The target is the F5/8 type C domain of mouse lactadherin: CSTQLGMEGGAIADSQISASSVYMGFMGLQRWGPELARLYRTGIVNAWTASNYDSKPWIQVNLLRKMRVSGVMTQGASRAGRAEYLKTFKVAYSLDGRKFEFIQDESGGDKEFLGNLDNNSLKVNMFNPTLEAQYIKLYPVSCHRGCTLRFELLGC

The starting design is an 83-residue minibinder: GPLLANMSEAELRRYLRERRGRVKEAVREVYAEQGKPFDPNMSPGEEEEFLDDLVDYVMQVSQNYPGMNFEDFLQYLRGALRQ

In silico complex, binder last:
Amino acid sequence: CSTQLGMEGGAIADSQISASSVYMGFMGLQRWGPELARLYRTGIVNAWTASNYDSKPWIQVNLLRKMRVSGVMTQGASRAGRAEYLKTFKVAYSLDGRKFEFIQDESGGDKEFLGNLDNNSLKVNMFNPTLEAQYIKLYPVSCHRGCTLRFELLGC
Amino acid sequence: GPLLANMSEAELRRYLRERRGRVKEAVREVYAEQGKPFDPNMSPGEEEEFLDDLVDYVMQVSQNYPGMNFEDFLQYLRGALRQ
Repeated sequence: CSTQLGMEGGAIADSQISASSVYMGFMGLQRWGPELARLYRTGIVNAWTASNYDSKPWIQVNLLRKMRVSGVMTQGASRAGRAEYLKTFKVAYSLDGRKFEFIQDESGGDKEFLGNLDNNSLKVNMFNPTLEAQYIKLYPVSCHRGCTLRFELLGC
Repeated sequence: GPLLANMSEAELRRYLRERRGRVKEAVREVYAEQGKPFDPNMSPGEEEEFLDDLVDYVMQVSQNYPGMNFEDFLQYLRGALRQ
């Protein structure tokens, strides 16, 4: 149960992806939207970036049905030649899109996953146990420069 | 003038840094027409963020218009801001 669920390949449509906020770039003319947060996406504007004023940023995928979700792969991106990435993040999940639960660490606190260390290298985090969920939220906790993300979900 | 699409990112950043006042003037003029405020006086950090965003935007626009020089960009920008 480690198949890519479709951020990179496109099986997850743009309409299934939402976010708490969107950085709008130069004078509001350049959208760094959640629909762009796809693993290995290329281009000048090729990732989701949260607004600088968002105190609790998140990005959500609605998988449209209950699935087993076994992990996440993350990348940062480059903005004007400057690396941006999530250093750490938390994961929440839901069956109904209303009641969300965070993945817990062994001590019973919300697990803070280690993210990326640069703008381009892949980081894989596996969930143990796997989740049963229709909705997955990633919550950036610590970011380098901006909370900028490309990712893929793993499951079946 | 020189074509923006022919510049490396580093060259474009230097080029636009020298001309950022003209970019700000174009923004202020269009914003004024729309009744929107724009303060061209920026802290050093705000200046760098402005330039970072501008570089990304010019790179994105010039990919679609390889014959675009800076004056062409200013005209394009005014149109984009006016919708």

The site consists mostly of target loops, which present hydrophobic F26, M27, L29 and I44 alongside polar Y23 and Q30, with R79 and R82 on adjoining strands. Binder helix 2 makes most of the contacts, joined by helices 1 and 3. All structures and binding changes described here are computational predictions, not observations. Each variant is compared with its parent, the best design up to that point.

The first variant combines E9->L with P37->F and is more likely to bind, by the model. In helix 1, binder E9 lies against target A80 and hydrogen-bonds to the backbone of target G81, whereas leucine only grazes them. Binder position 37, in a loop, has no lasting target contact with either side chain. The contacts do not explain the gain, and both mutations are carried forward.

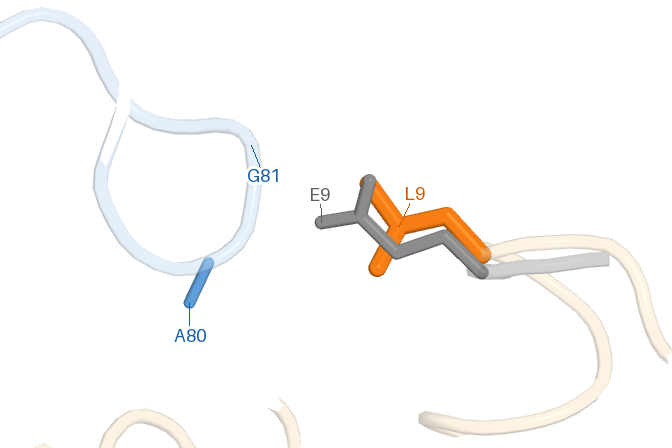
E9->L is shown with the old side chain in gray, the new one in orange, and target A80 and G81 in blue. These views use one predicted model apiece and draw its polar contacts as dashes; the description keeps to bonds found in a majority of the models.

With D56->E and Y57->M, both in helix 2, the modelled interaction gets weaker. The longer glutamate keeps the aspartate's contacts and also reaches target W32, while methionine meets target F26, L29 and Q30 as tyrosine does. Binder D52 loses its salt bridge to target R145. Extra length at 56 or the missing ring at 57 could be responsible, and neither mutation is kept.

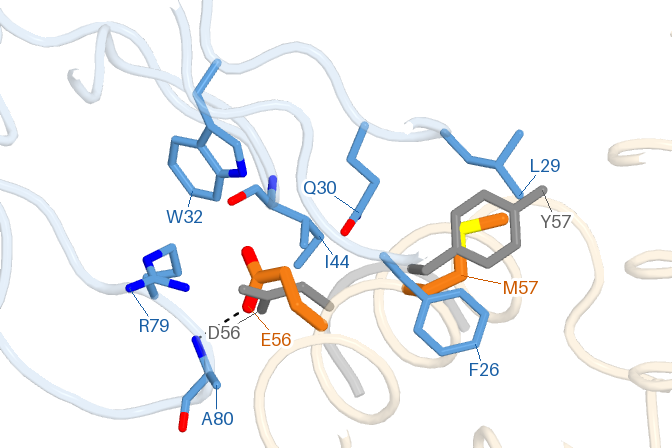
D56->E and Y57->M appear with target F26, L29, Q30, W32, I44, R79 and A80.

Pairing V27->S in helix 1 with A80->W in helix 3 makes the design far less likely to bind, by the model. Serine still touches target M27 but offers it less nonpolar surface than valine. Tryptophan hardly engages target L29, which the small alanine sits against, and binder L81 loses that contact too. Either mutation may spoil the hydrophobic fit around this loop, so the parent stays.

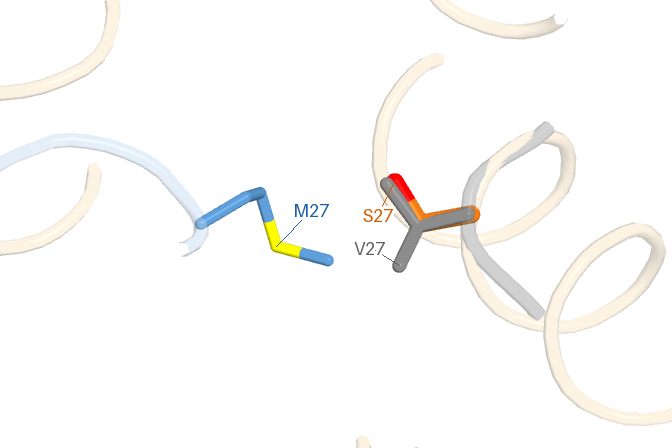
V27->S is shown beside target M27.

V27->F alone makes the modelled interaction much weaker and is dropped. The ring reaches target F26 as well as M27, but binder V23 loses target F26 and binder Y31 loses target M27. Although new contacts form elsewhere, the likely reading is that a large residue here displaces neighbours that already fit the loop.

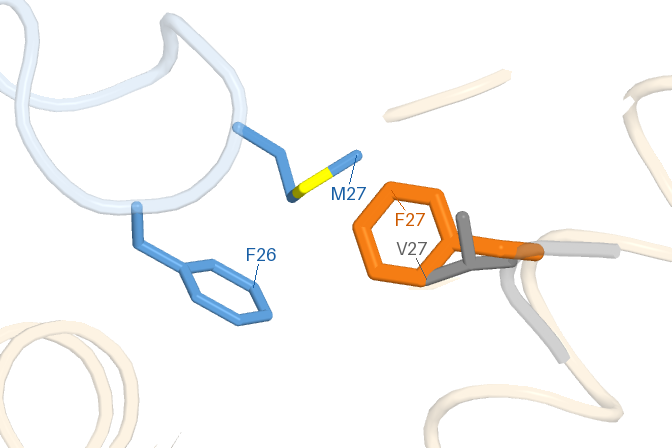
V27->F is drawn with target F26 and M27.

Q60->T, in helix 2, leaves the modelled interaction about the same. The shorter threonine preserves the hydrogen bond to target Q30 and gives up contact with target I44, which suggests that this contact is dispensable. The parent retains glutamine.

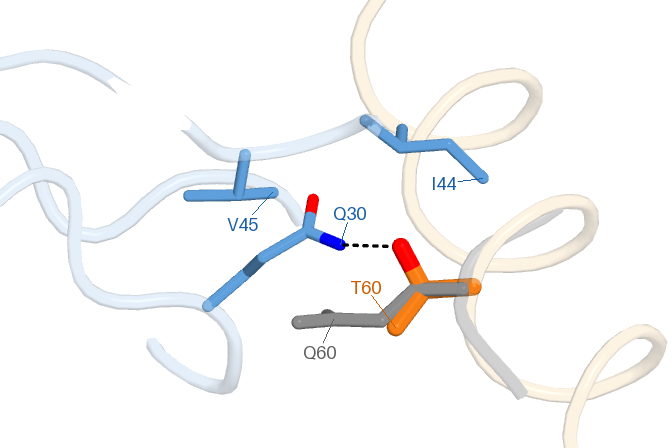
Q60->T appears near target Q30, I44 and V45.

At the same position, Q60->E makes the modelled interaction stronger. Glutamate has nearly the shape of glutamine and likewise bonds to target Q30 and rests against target I44, while binder D56 loses its own contact with that isoleucine. The negative charge may suit a site bearing arginines, but no new salt bridge confirms this. E60 joins the parent.

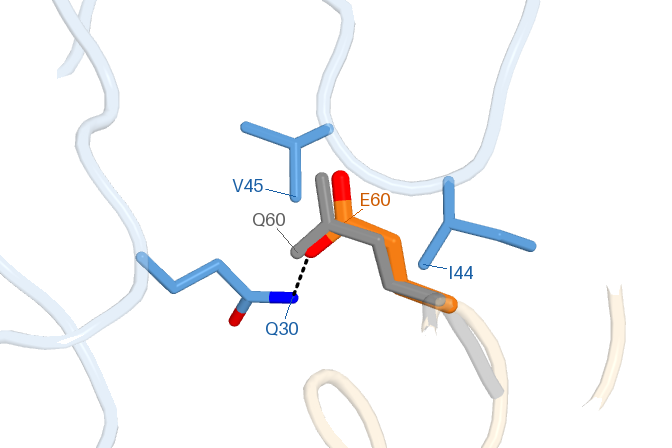
Q60->E appears near target Q30, I44 and V45.

A variant carrying F50->S and L81->Y is far less likely to bind, by the model. In helix 2, serine leaves only a trace of the contact between binder F50 and target F26. In helix 3, tyrosine fails to hold target L29 as leucine does. Binder R20 and K24 now meet target F26, and several polar links disappear. Losing hydrophobic cover is a plausible cause, though the mutations cannot be separated, and both are discarded.

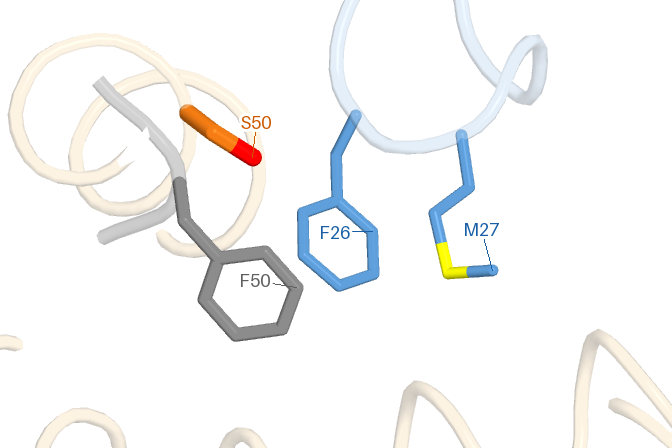
F50->S is shown with target F26 and M27.

When R13->E and E49->Q are made together, the modelled interaction gets much weaker. In helix 1, binder R13 sits near the like-charged target R82 and hydrogen-bonds to the backbone of target A80; glutamate trades that bond for a salt bridge to the arginine. In helix 2, Q49 keeps the bond to target Y23 but not the one to target N52. Some packing against target L29, Q30 and I44 also goes. An apparently better charge pairing is not enough to carry this variant, and the parent stands.

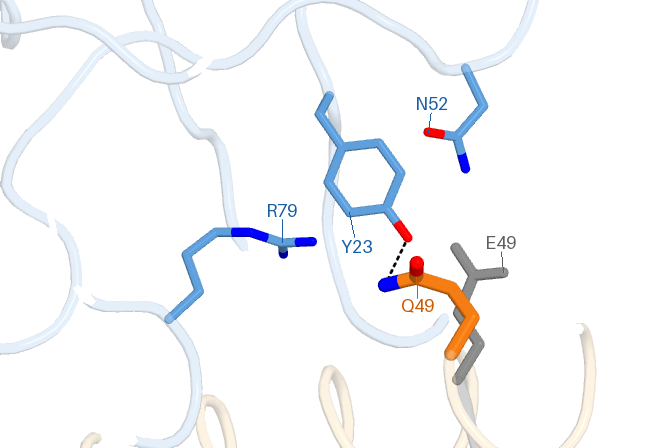
E49->Q is drawn with target Y23, N52 and R79.

L54->I with D56->V, both in helix 2, is about as likely to bind as the parent, by the model. Isoleucine meets target F26 as leucine does. Valine cannot make the side-chain bond to the backbone of target A80, but it keeps the main-chain bond to target Q30 and lies against that residue. Elsewhere, a salt bridge to target R82 forms as one to target R145 breaks. Gains and losses may cancel, and neither mutation is adopted.

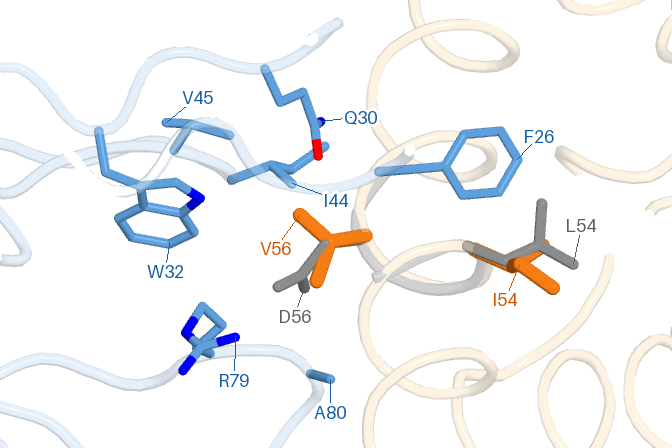
L54->I and D56->V appear among target residues including F26, Q30, R79 and A80.

F50->Y together with D56->N gives a stronger modelled interaction. Tyrosine preserves the aromatic contact with target F26. Asparagine retains the aspartate's contacts and adds hydrogen bonds to target Q30 and the backbone of target I44, as befits an amide that can both donate and accept. These bonds offer a possible explanation, but neither mutation is tested alone. Both enter the parent.

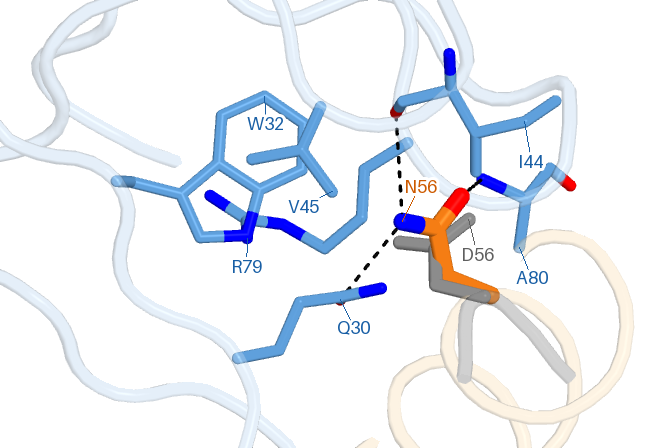
D56->N is shown with target Q30, W32, I44, V45, R79 and A80.

Combining E48->R and N56->S in helix 2 leaves the modelled interaction essentially unchanged. Binder E48 only brushes target R82, and arginine finds no stable partner. Serine keeps the bonds to target Q30 while giving up those to the backbone of target I44 and A80. This hints that Q30 is the more important partner, and cautions against crediting the previous gain to the bond with I44. The parent is retained.

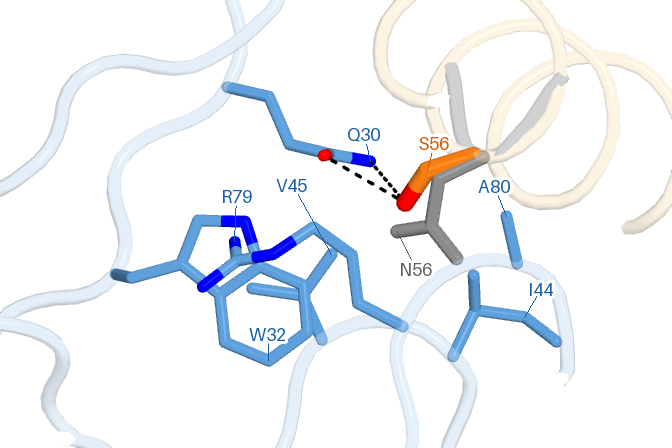
N56->S is shown with target Q30, W32, I44, V45, R79 and A80.

E60->I makes the design far less likely to bind, by the model, and is not kept. Isoleucine lies against target I44 and V45, but its side chain cannot hydrogen-bond to target Q30. One helical turn away, binder N56 also loses its bonds to target Q30 and I44. Since glutamine, threonine and glutamate all bond to Q30, a polar group at 60 seems to support this whole network.

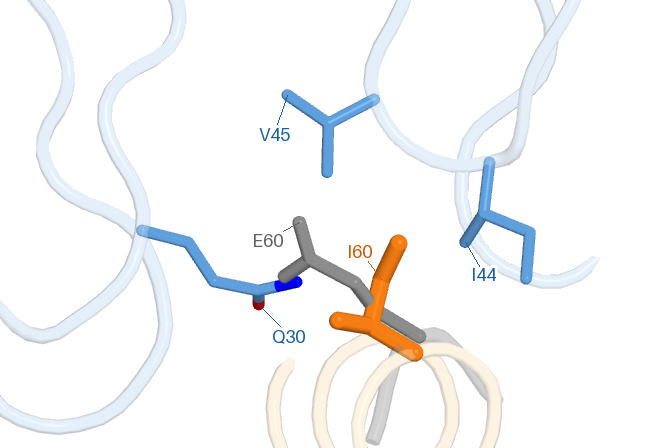
E60->I appears near target Q30, I44 and V45.

With Y50->E, the modelled interaction gets weaker. Glutamate makes scant contact with target F26, and binder D53 loses touch with target G25. This single mutation agrees with the earlier serine variant: the target's phenylalanine appears to prefer a ring here to a small polar or charged group. Y50 stays.

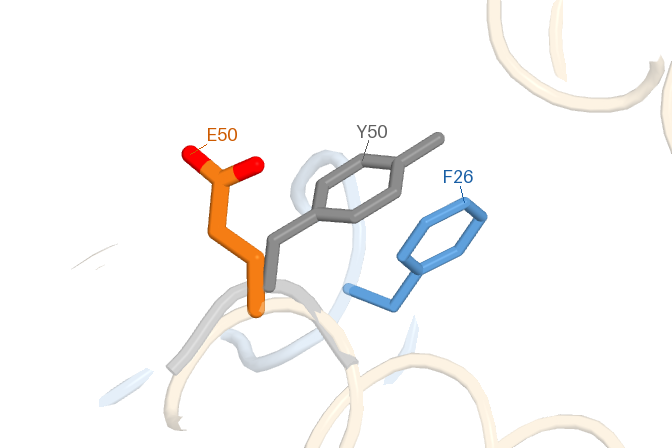
Y50->E is drawn beside target F26.

After Y57->F, the design is about equally likely to bind, by the model. Either ring lies against target F26 and L29, so the hydroxyl appears to add little. The parent keeps tyrosine.

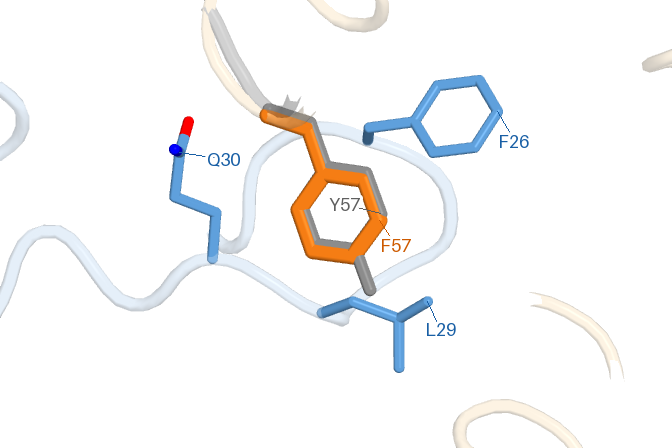
Y57->F is shown with target F26, L29 and Q30.

The best design carries E9->L, P37->F, F50->Y, D56->N and Q60->E. It is far more likely to bind than the start, by the model, and its interface is predicted with confidence. Its sequence is: GPLLANMSLAELRRYLRERRGRVKEAVREVYAEQGKFFDPNMSPGEEEEYLDDLVNYVMEVSQNYPGMNFEDFLQYLRGALRQ

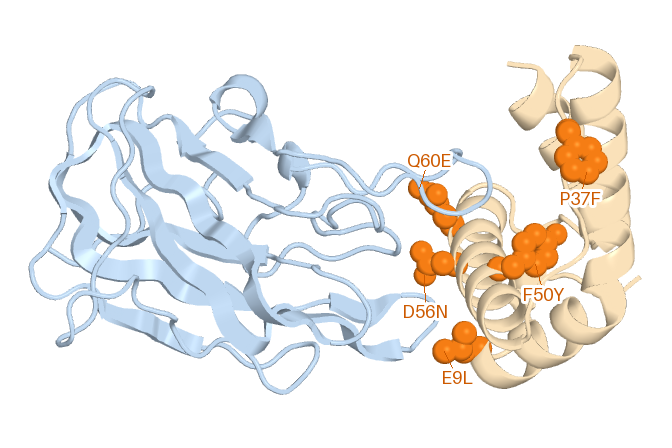
The final complex has the target in pale blue, the binder in pale orange, and side chains that differ from the start as orange spheres.

The predictions favor a binder that fits hydrophobic side chains closely around target F26, M27 and L29. That means an aromatic ring at binder position 50, tyrosine or phenylalanine at 57, leucine or isoleucine at 54, and a compact nonpolar residue such as valine at 27. Binder A80 and L81 are reasonable to keep against target L29, although each is changed only alongside another mutation.

Beside that patch, the predictions favor hydrogen bonds to target Q30, with glutamate the best residue tried at binder position 60. Position 56 has asparagine in the best design and tolerates serine or valine in paired variants. Binder D52 and D53 engage target R82 and Y23 respectively but remain untested. The changes to avoid are bulk at 27, loss of the ring at 50, a purely hydrophobic side chain at 60, and R13->E combined with E49->Q.